Engineer: A leucine on the last helix of our target, a PrtN family pyocin activator from Pseudomonadota, touches three side chains of the starting nanobody.

The target is: MSISLREAFLDAILDGTLGKGLLVTRQEVIALFPGFSENYKKVFLSNSEMSTATHSPTYKKFTQRVSDGIYRVHPQVLVERLSEREQQLAG

The nanobody is: QLQLVESGGGLVQAGGSMRLSCAASGSISGYAMGWHRQAPGKQRELVAAINSDTTYYDDSVKGRFTISRDNTKNTVYLQMNSLKVEDTAVYYCARVSYSGGETRYYWGQGTQVTVSS

Predicted complex (target, then binder):
Amino acid sequence: MSISLREAFLDAILDGTLGKGLLVTRQEVIALFPGFSENYKKVFLSNSEMSTATHSPTYKKFTQRVSDGIYRVHPQVLVERLSEREQQLAG
Amino acid sequence: QLQLVESGGGLVQAGGSMRLSCAASGSISGYAMGWHRQAPGKQRELVAAINSDTTYYDDSVKGRFTISRDNTKNTVYLQMNSLKVEDTAVYYCARVSYSGGETRYYWGQGTQVTVSS
């Protein structure tokens, strides 16, 4: 069984191995997740970017661009990931 | 239906300590629990979260606040030390569940914490 890039990414933030607080970079994603294609990693943060109209995170849209290649992760998604992990451990 | 009731809030001087409790009417085992806060005129923000093996803290409270849980009492706690005026807010407990690709929040009614200088 393999985990998704989203799962690996959020787990790395929760474990303290990725990012500076809630700020993460495209370069970090490319460097840290060897099991995913280079092209997928290059676009992961931008493809996860929240709509400017809502400013609310969803399951797949939870980053906000701060500057080129630098994104902030919405903290709500970290709580949601903890809930997902809890369900996965139970199962 | 699940009910969450926060308690332990009140008035405290800056530098002081306070412990919040969140009593659930049902099981918290197998779920993520969180403390959020909302100051007047601001959006509700995550303070701390806990599940069976992980705790998470917002950078503004790391080293000062501690989240813990007692599954046998269905209760979550927030120990707040070295309180600052900017910690003044209504504090809300949440239980977060995930099922079928969807996340669901259950919220408490909140408890006021006021930190005076």

Analyst: All structures and binding effects here are computed, not measured. Numbering is sequential along each chain, with no antibody scheme.

Engineer: Each round mutates the best design so far. Explain what Y31H does to binding.

Analyst: It enhances predicted binding and is carried forward. In CDR1, either ring only grazes target E86. Elsewhere, binder Y98 gains packing against target Q87, and binder Y105 packs and hydrogen-bonds with target E80, while binder V96 loses a backbone hydrogen bond to target S83. The benefit may be indirect.

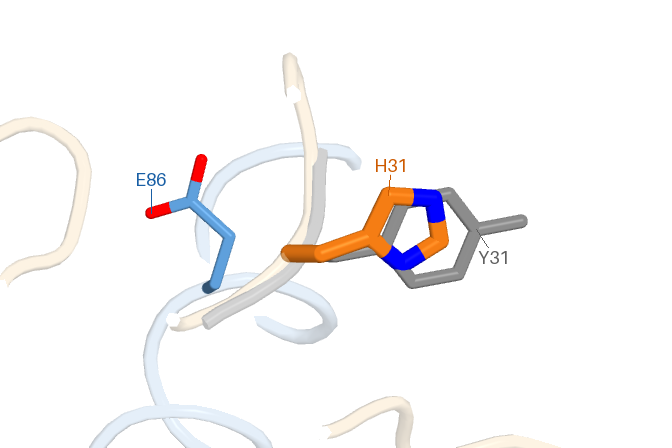
Y31H beside target E86, with the old side chain gray, the new orange and the target blue. Here and below, any dashes link polar atoms that lie close in one sampled model; the description keeps to bonds found in a majority of the models.

Engineer: Can you tell me whether V96M/Y98F damages the interface?

Analyst: Yes, predicted binding suffers badly. In CDR3, V96 rests against target V79 and S83, and Y98 against target S83, E84 and Q87. The variant has no reliable pose, so crowding by methionine and loss of the tyrosine hydroxyl are only possible causes.

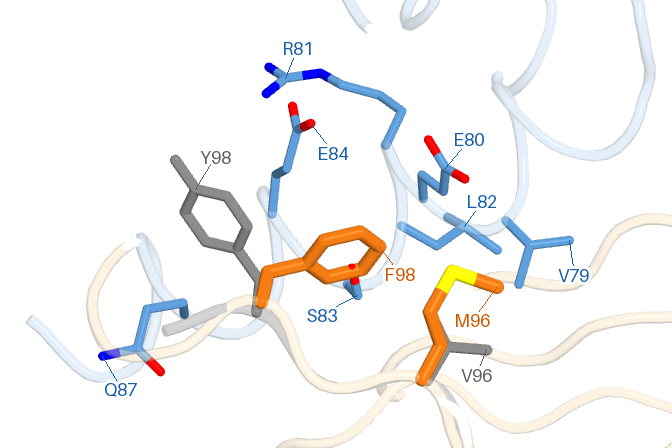
V96M/Y98F overlaid on the earlier pose, near target V79, S83, E84 and Q87.

Engineer: Does S52T/Y98F/T103Y retain, exceed or fall short of the best design so far?

Analyst: It falls far short in predicted binding. S52 in CDR2 hydrogen-bonds to target E86 through backbone and side chain, and T103 in CDR3 lies against target E80. With three contact residues changed and no dependable pose, blame cannot be assigned.

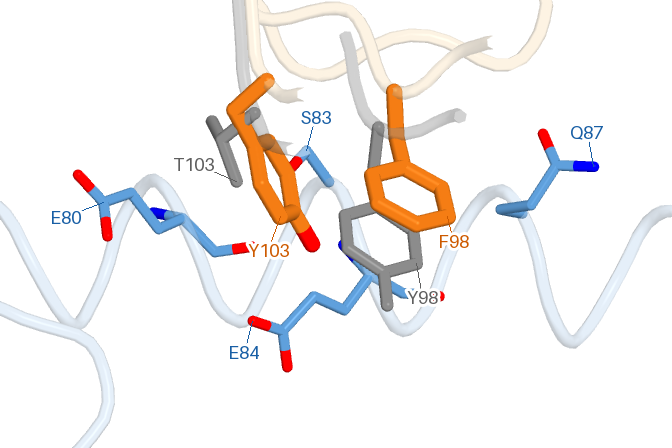
Y98F/T103Y overlaid on the earlier pose, near target E80, S83, E84 and Q87.

Engineer: Is S97R expected to increase affinity?

Analyst: No, a decrease is expected. Either CDR3 residue only brushes target S83. Binder V96 and Y98 gain backbone hydrogen bonds to that serine, and binder Y105 gains one to the backbone of target Q76, so the contacts don't explain the decline.

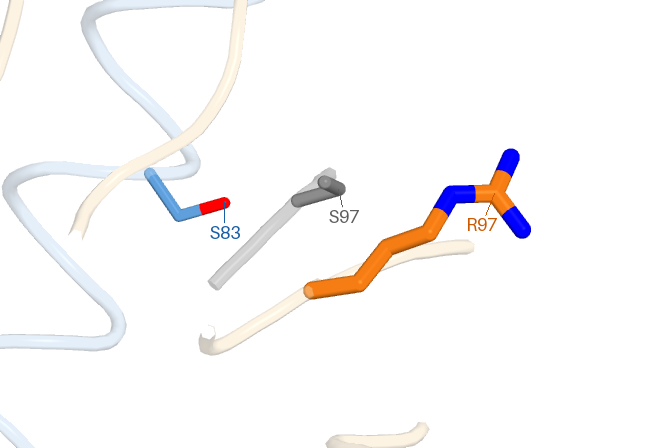
S97R beside target S83.

Engineer: What does S52T/T103Y do to binding?

Analyst: It greatly impairs predicted binding, and no clear pose emerges. Both mutations add bulk, beside target E86 and E80 respectively. Binder Y98 is intact here, so this pair does harm even without Y98F.

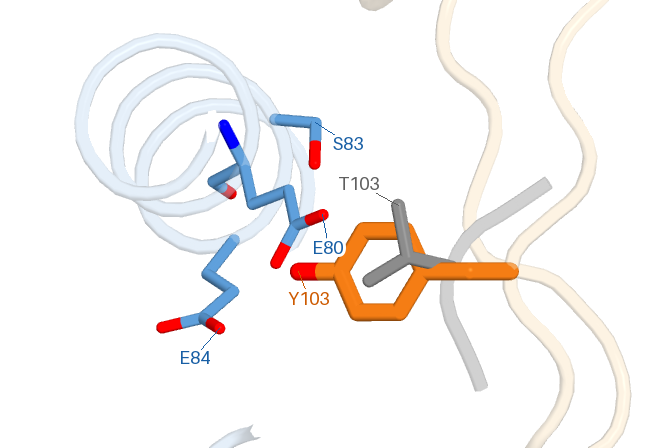
T103Y overlaid on the earlier pose, near target E80, S83 and E84.

Engineer: Does A32F/A49V damage the interface?

Analyst: Yes, binding is predicted to suffer severely. A32 in CDR1 sits against target L82 and S83, and A49 in CDR2 against target V79. Larger side chains may hold the helix away, though the variant's placement is uncertain.

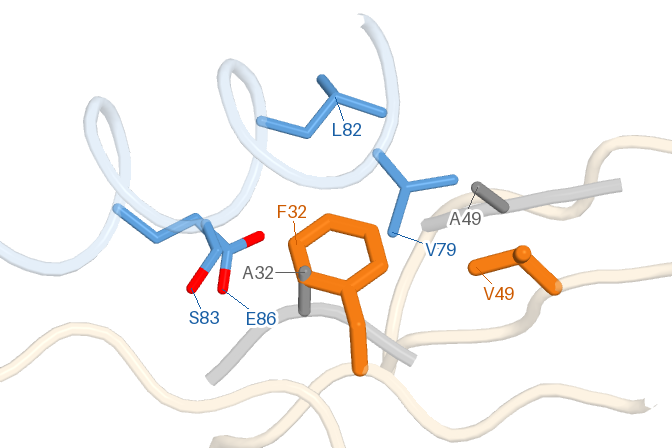
A32F/A49V near target V79, L82 and S83.

Engineer: How does S52M/V96T compare with the best design so far?

Analyst: Its computed binding falls far short, with no settled pose. Methionine lacks the hydroxyl that bonds to target E86, and threonine puts a polar group beside hydrophobic target V79. Either could be costly.

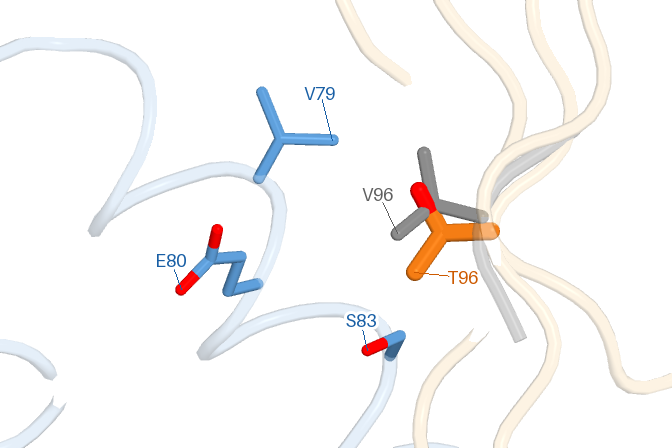
V96T overlaid on the earlier pose, near target V79, E80 and S83.

Engineer: Should A32N/V96Q/T103R raise affinity?

Analyst: No, a large decrease is expected. Arginine could in principle pair with target E80, but no trustworthy pose supports that. The other mutations bring larger, polar amides toward target V79, L82 and S83, which may spoil close packing.

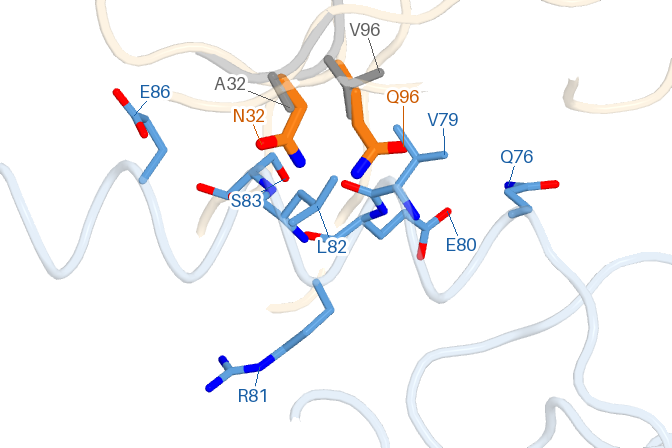
A32N/V96Q overlaid on the earlier pose, near target V79, L82 and S83.

Engineer: Explain the effect of G30N/Y105L.

Analyst: It sharply impairs modelled binding, leaving the pose unresolved. Y105 in CDR3 contacts target Q76 and E80, and leucine cannot keep its hydrogen bond to the latter. G30 hardly reaches target E86, but replacing glycine could strain CDR1.

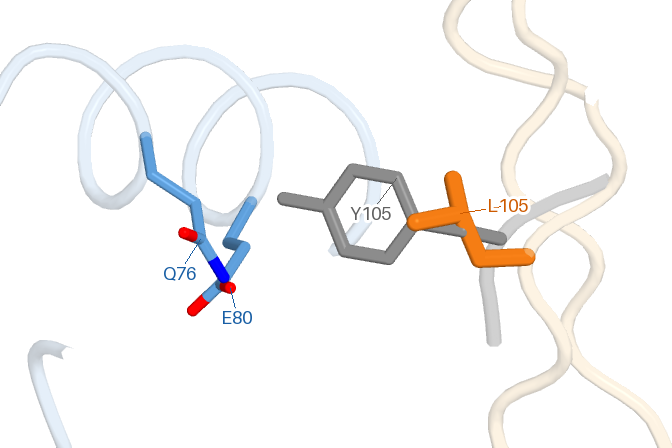
Y105L overlaid on the earlier pose, near target Q76 and E80.

Engineer: Would T103Y alone damage the interface?

Analyst: Yes, predicted binding suffers heavily. A large ring replaces the compact threonine against target E80. It may not fit in this version of the binder, though without a credible pose that is an inference.

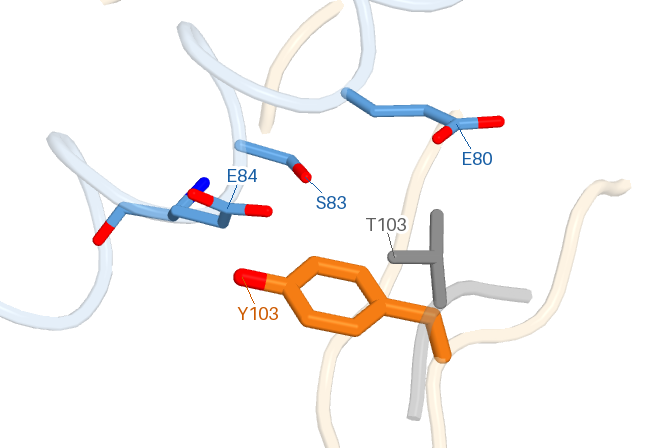
T103Y overlaid on the earlier pose, near target E80, S83 and E84.

Engineer: Determine how Y56E compares with the best design so far.

Analyst: It falls far short in the prediction. Y56 in CDR2 covers target L14 and L78. No firm pose remains, plausibly because burying a charge against two leucines is unfavorable.

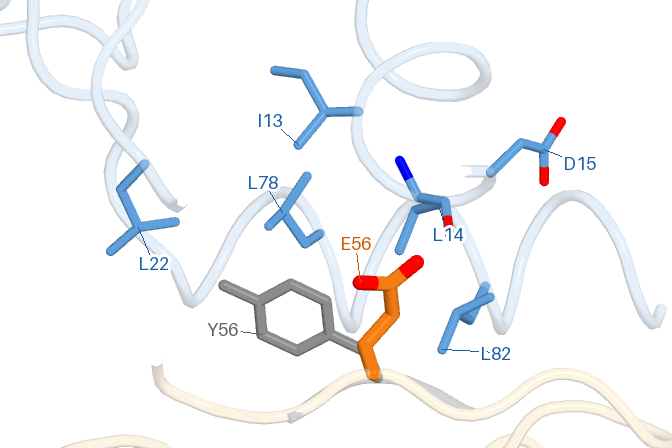
Y56E overlaid on the earlier pose, near target L14 and L78.

Engineer: Is N51R expected to increase affinity?

Analyst: No, a steep drop is expected. N51 in CDR2 nestles against target L82 and E86 and hydrogen-bonds to that leucine's backbone. Arginine may be too long for the space, though its contacts cannot be assigned.

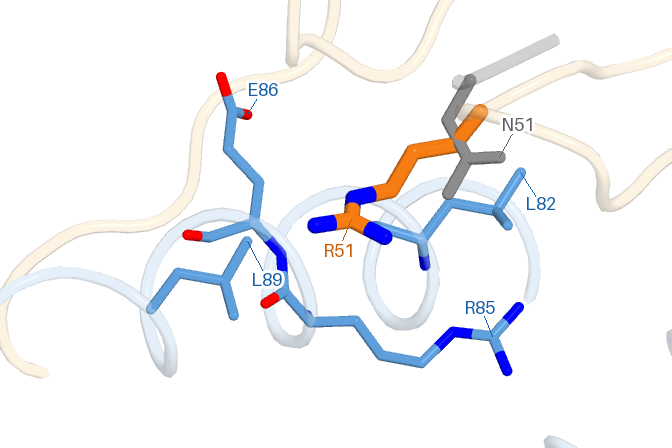
N51R near target L82, R85 and E86.

Engineer: What does I50N/T54W/Y98Q do?

Analyst: It strongly impairs predicted binding, with no convincing pose. In CDR2, I50 scarcely meets target L82, while T54 packs against it and hydrogen-bonds to target R85. Tryptophan removes that hydroxyl, glutamine removes the ring at binder position 98, and asparagine might unsettle the fold.

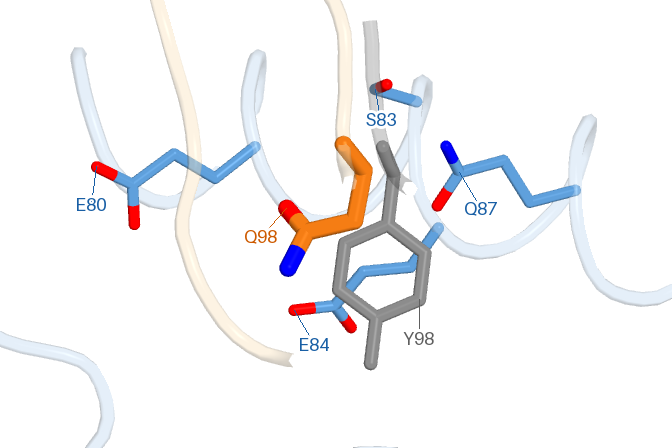
Y98Q near target S83, E84 and Q87.

Engineer: Can you tell me whether E102R/T103V harms the interface?

Analyst: Yes, binding is expected to suffer greatly, and the pose is undetermined. E102 in CDR3 has no lasting target contact, but reversing its charge could alter the loop. Valine keeps threonine's shape beside target E80 but lacks its hydroxyl.

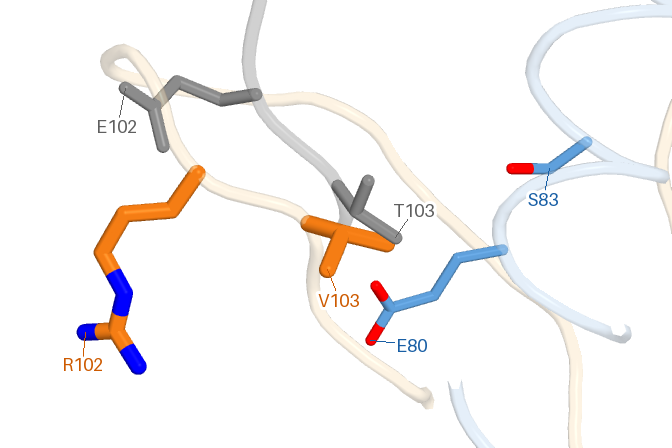
E102R/T103V overlaid on the earlier pose, near target E80 and S83.

Engineer: Does S52E match, exceed or fall short of the best design so far?

Analyst: Its predicted binding falls far short. A hydroxyl that bonds to target E86 becomes a like charge. Repulsion is plausible, but there is no reliable pose to confirm it.

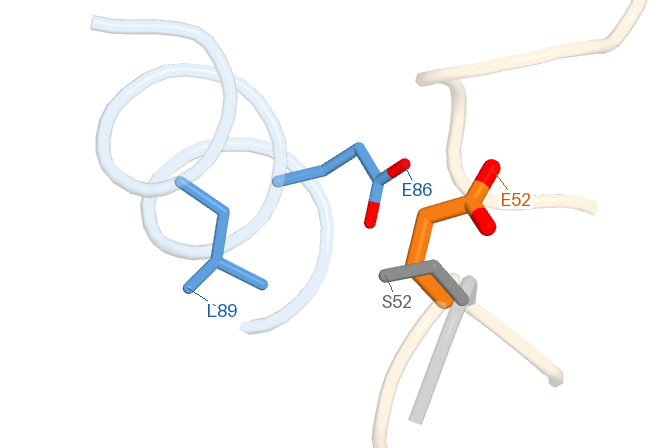
S52E overlaid on the earlier pose, near target E86 and L89.

Engineer: Should S52T/Y56L/T103Y raise affinity?

Analyst: Yes, a large increase is expected, and all three are carried forward. Binder T52 keeps both hydrogen bonds to target E86 and adds packing against target L89. Binder L56 still covers target L14 and L78. Binder Y103 spans target E80 and E84, hydrogen-bonding to the latter. Binder R69 also gains a salt bridge to target E86, while binder Y105 stops packing against target Q76.

S52T/T103Y fares badly without Y56L, so leucine makes the difference in this combination. Perhaps its smaller side chain lets the helix settle where the other two fit. Its effect alone is unknown.

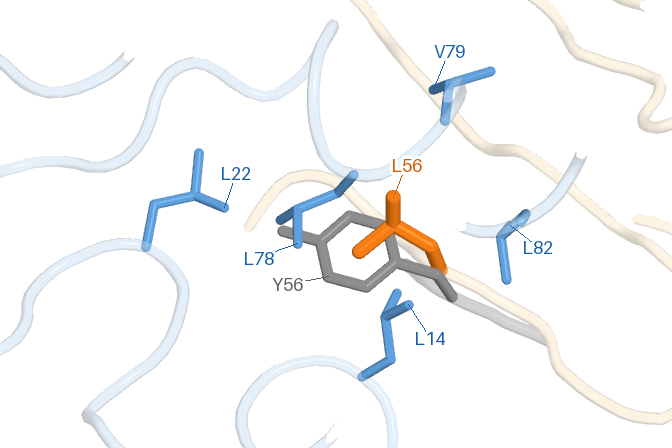
Y56L near target L14, L78 and L82.

Engineer: Explain what D53V/T54L/Y98Q does.

Analyst: It greatly impairs predicted binding. Binder L54 packs against target L14 and L82 but loses threonine's hydrogen bond to target R85, and D53V removes a CDR2 negative charge near that arginine. Binder Q98 trades packing on target S83, E84 and Q87 for a backbone hydrogen bond to S83, which binder V96 also gains. Binder T52 loses its packing on target L89, and binder Y105 a hydrogen bond to target Q76. Several losses may contribute.

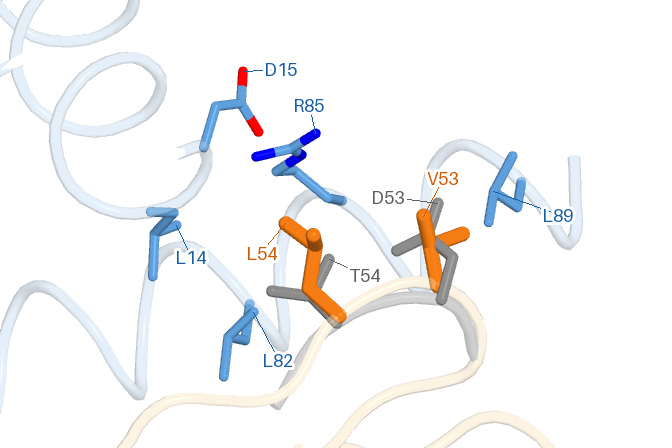
D53V/T54L near target L14, L82, R85 and L89.

Engineer: Does N51S/S97D damage the interface?

Analyst: No, it is predicted to benefit binding, and both mutations are kept. Binder S51 still meets target L82 and E86, without asparagine's hydrogen bond, and binder D97, like serine, only skims target S83. Framework Q43 gains contact with target H55, while target E86 loses a hydrogen bond to the binder's G30 backbone and its salt bridge with binder R69. These contacts don't clearly explain the gain, and neither mutation can be credited alone.

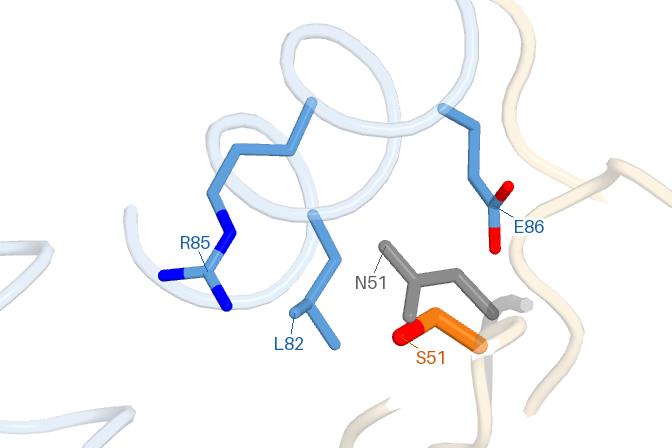
N51S near target L82, R85 and E86.

Engineer: Which design is best overall?

Analyst: Y31H/N51S/S52T/Y56L/S97D/T103Y, which has a confidently modelled interface and is predicted to bind far better than the start: QLQLVESGGGLVQAGGSMRLSCAASGSISGHAMGWHRQAPGKQRELVAAISTDTTLYDDSVKGRFTISRDNTKNTVYLQMNSLKVEDTAVYYCARVDYSGGEYRYYWGQGTQVTVSS

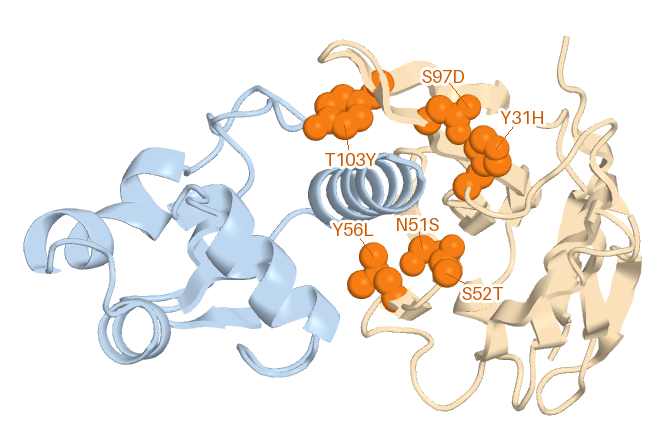
The final complex, target pale blue and binder pale orange, with mutated side chains as orange spheres.

Engineer: What does this target want from a binder?

Analyst: The predictions favor small or aliphatic side chains over the target's hydrophobic L14, L78, V79 and L82, supplied by binder A32, L46, A49, L56 and V96. Around them, they favor polar partners: binder T52 for target E86, binder D53 and T54 for target R85, and binder D58 for target R72. Binder tyrosines 98, 103 and 105 cover the target helix from E80 to Q87, though Y103 is favored only alongside T52 and L56.

On the binder, they disfavor glutamate at 52 or 56 and arginine at 51 or 97. Less certainly, since those mutations come in groups, they argue against enlarging A32 or A49, or replacing T54, V96, Y98 or Y105.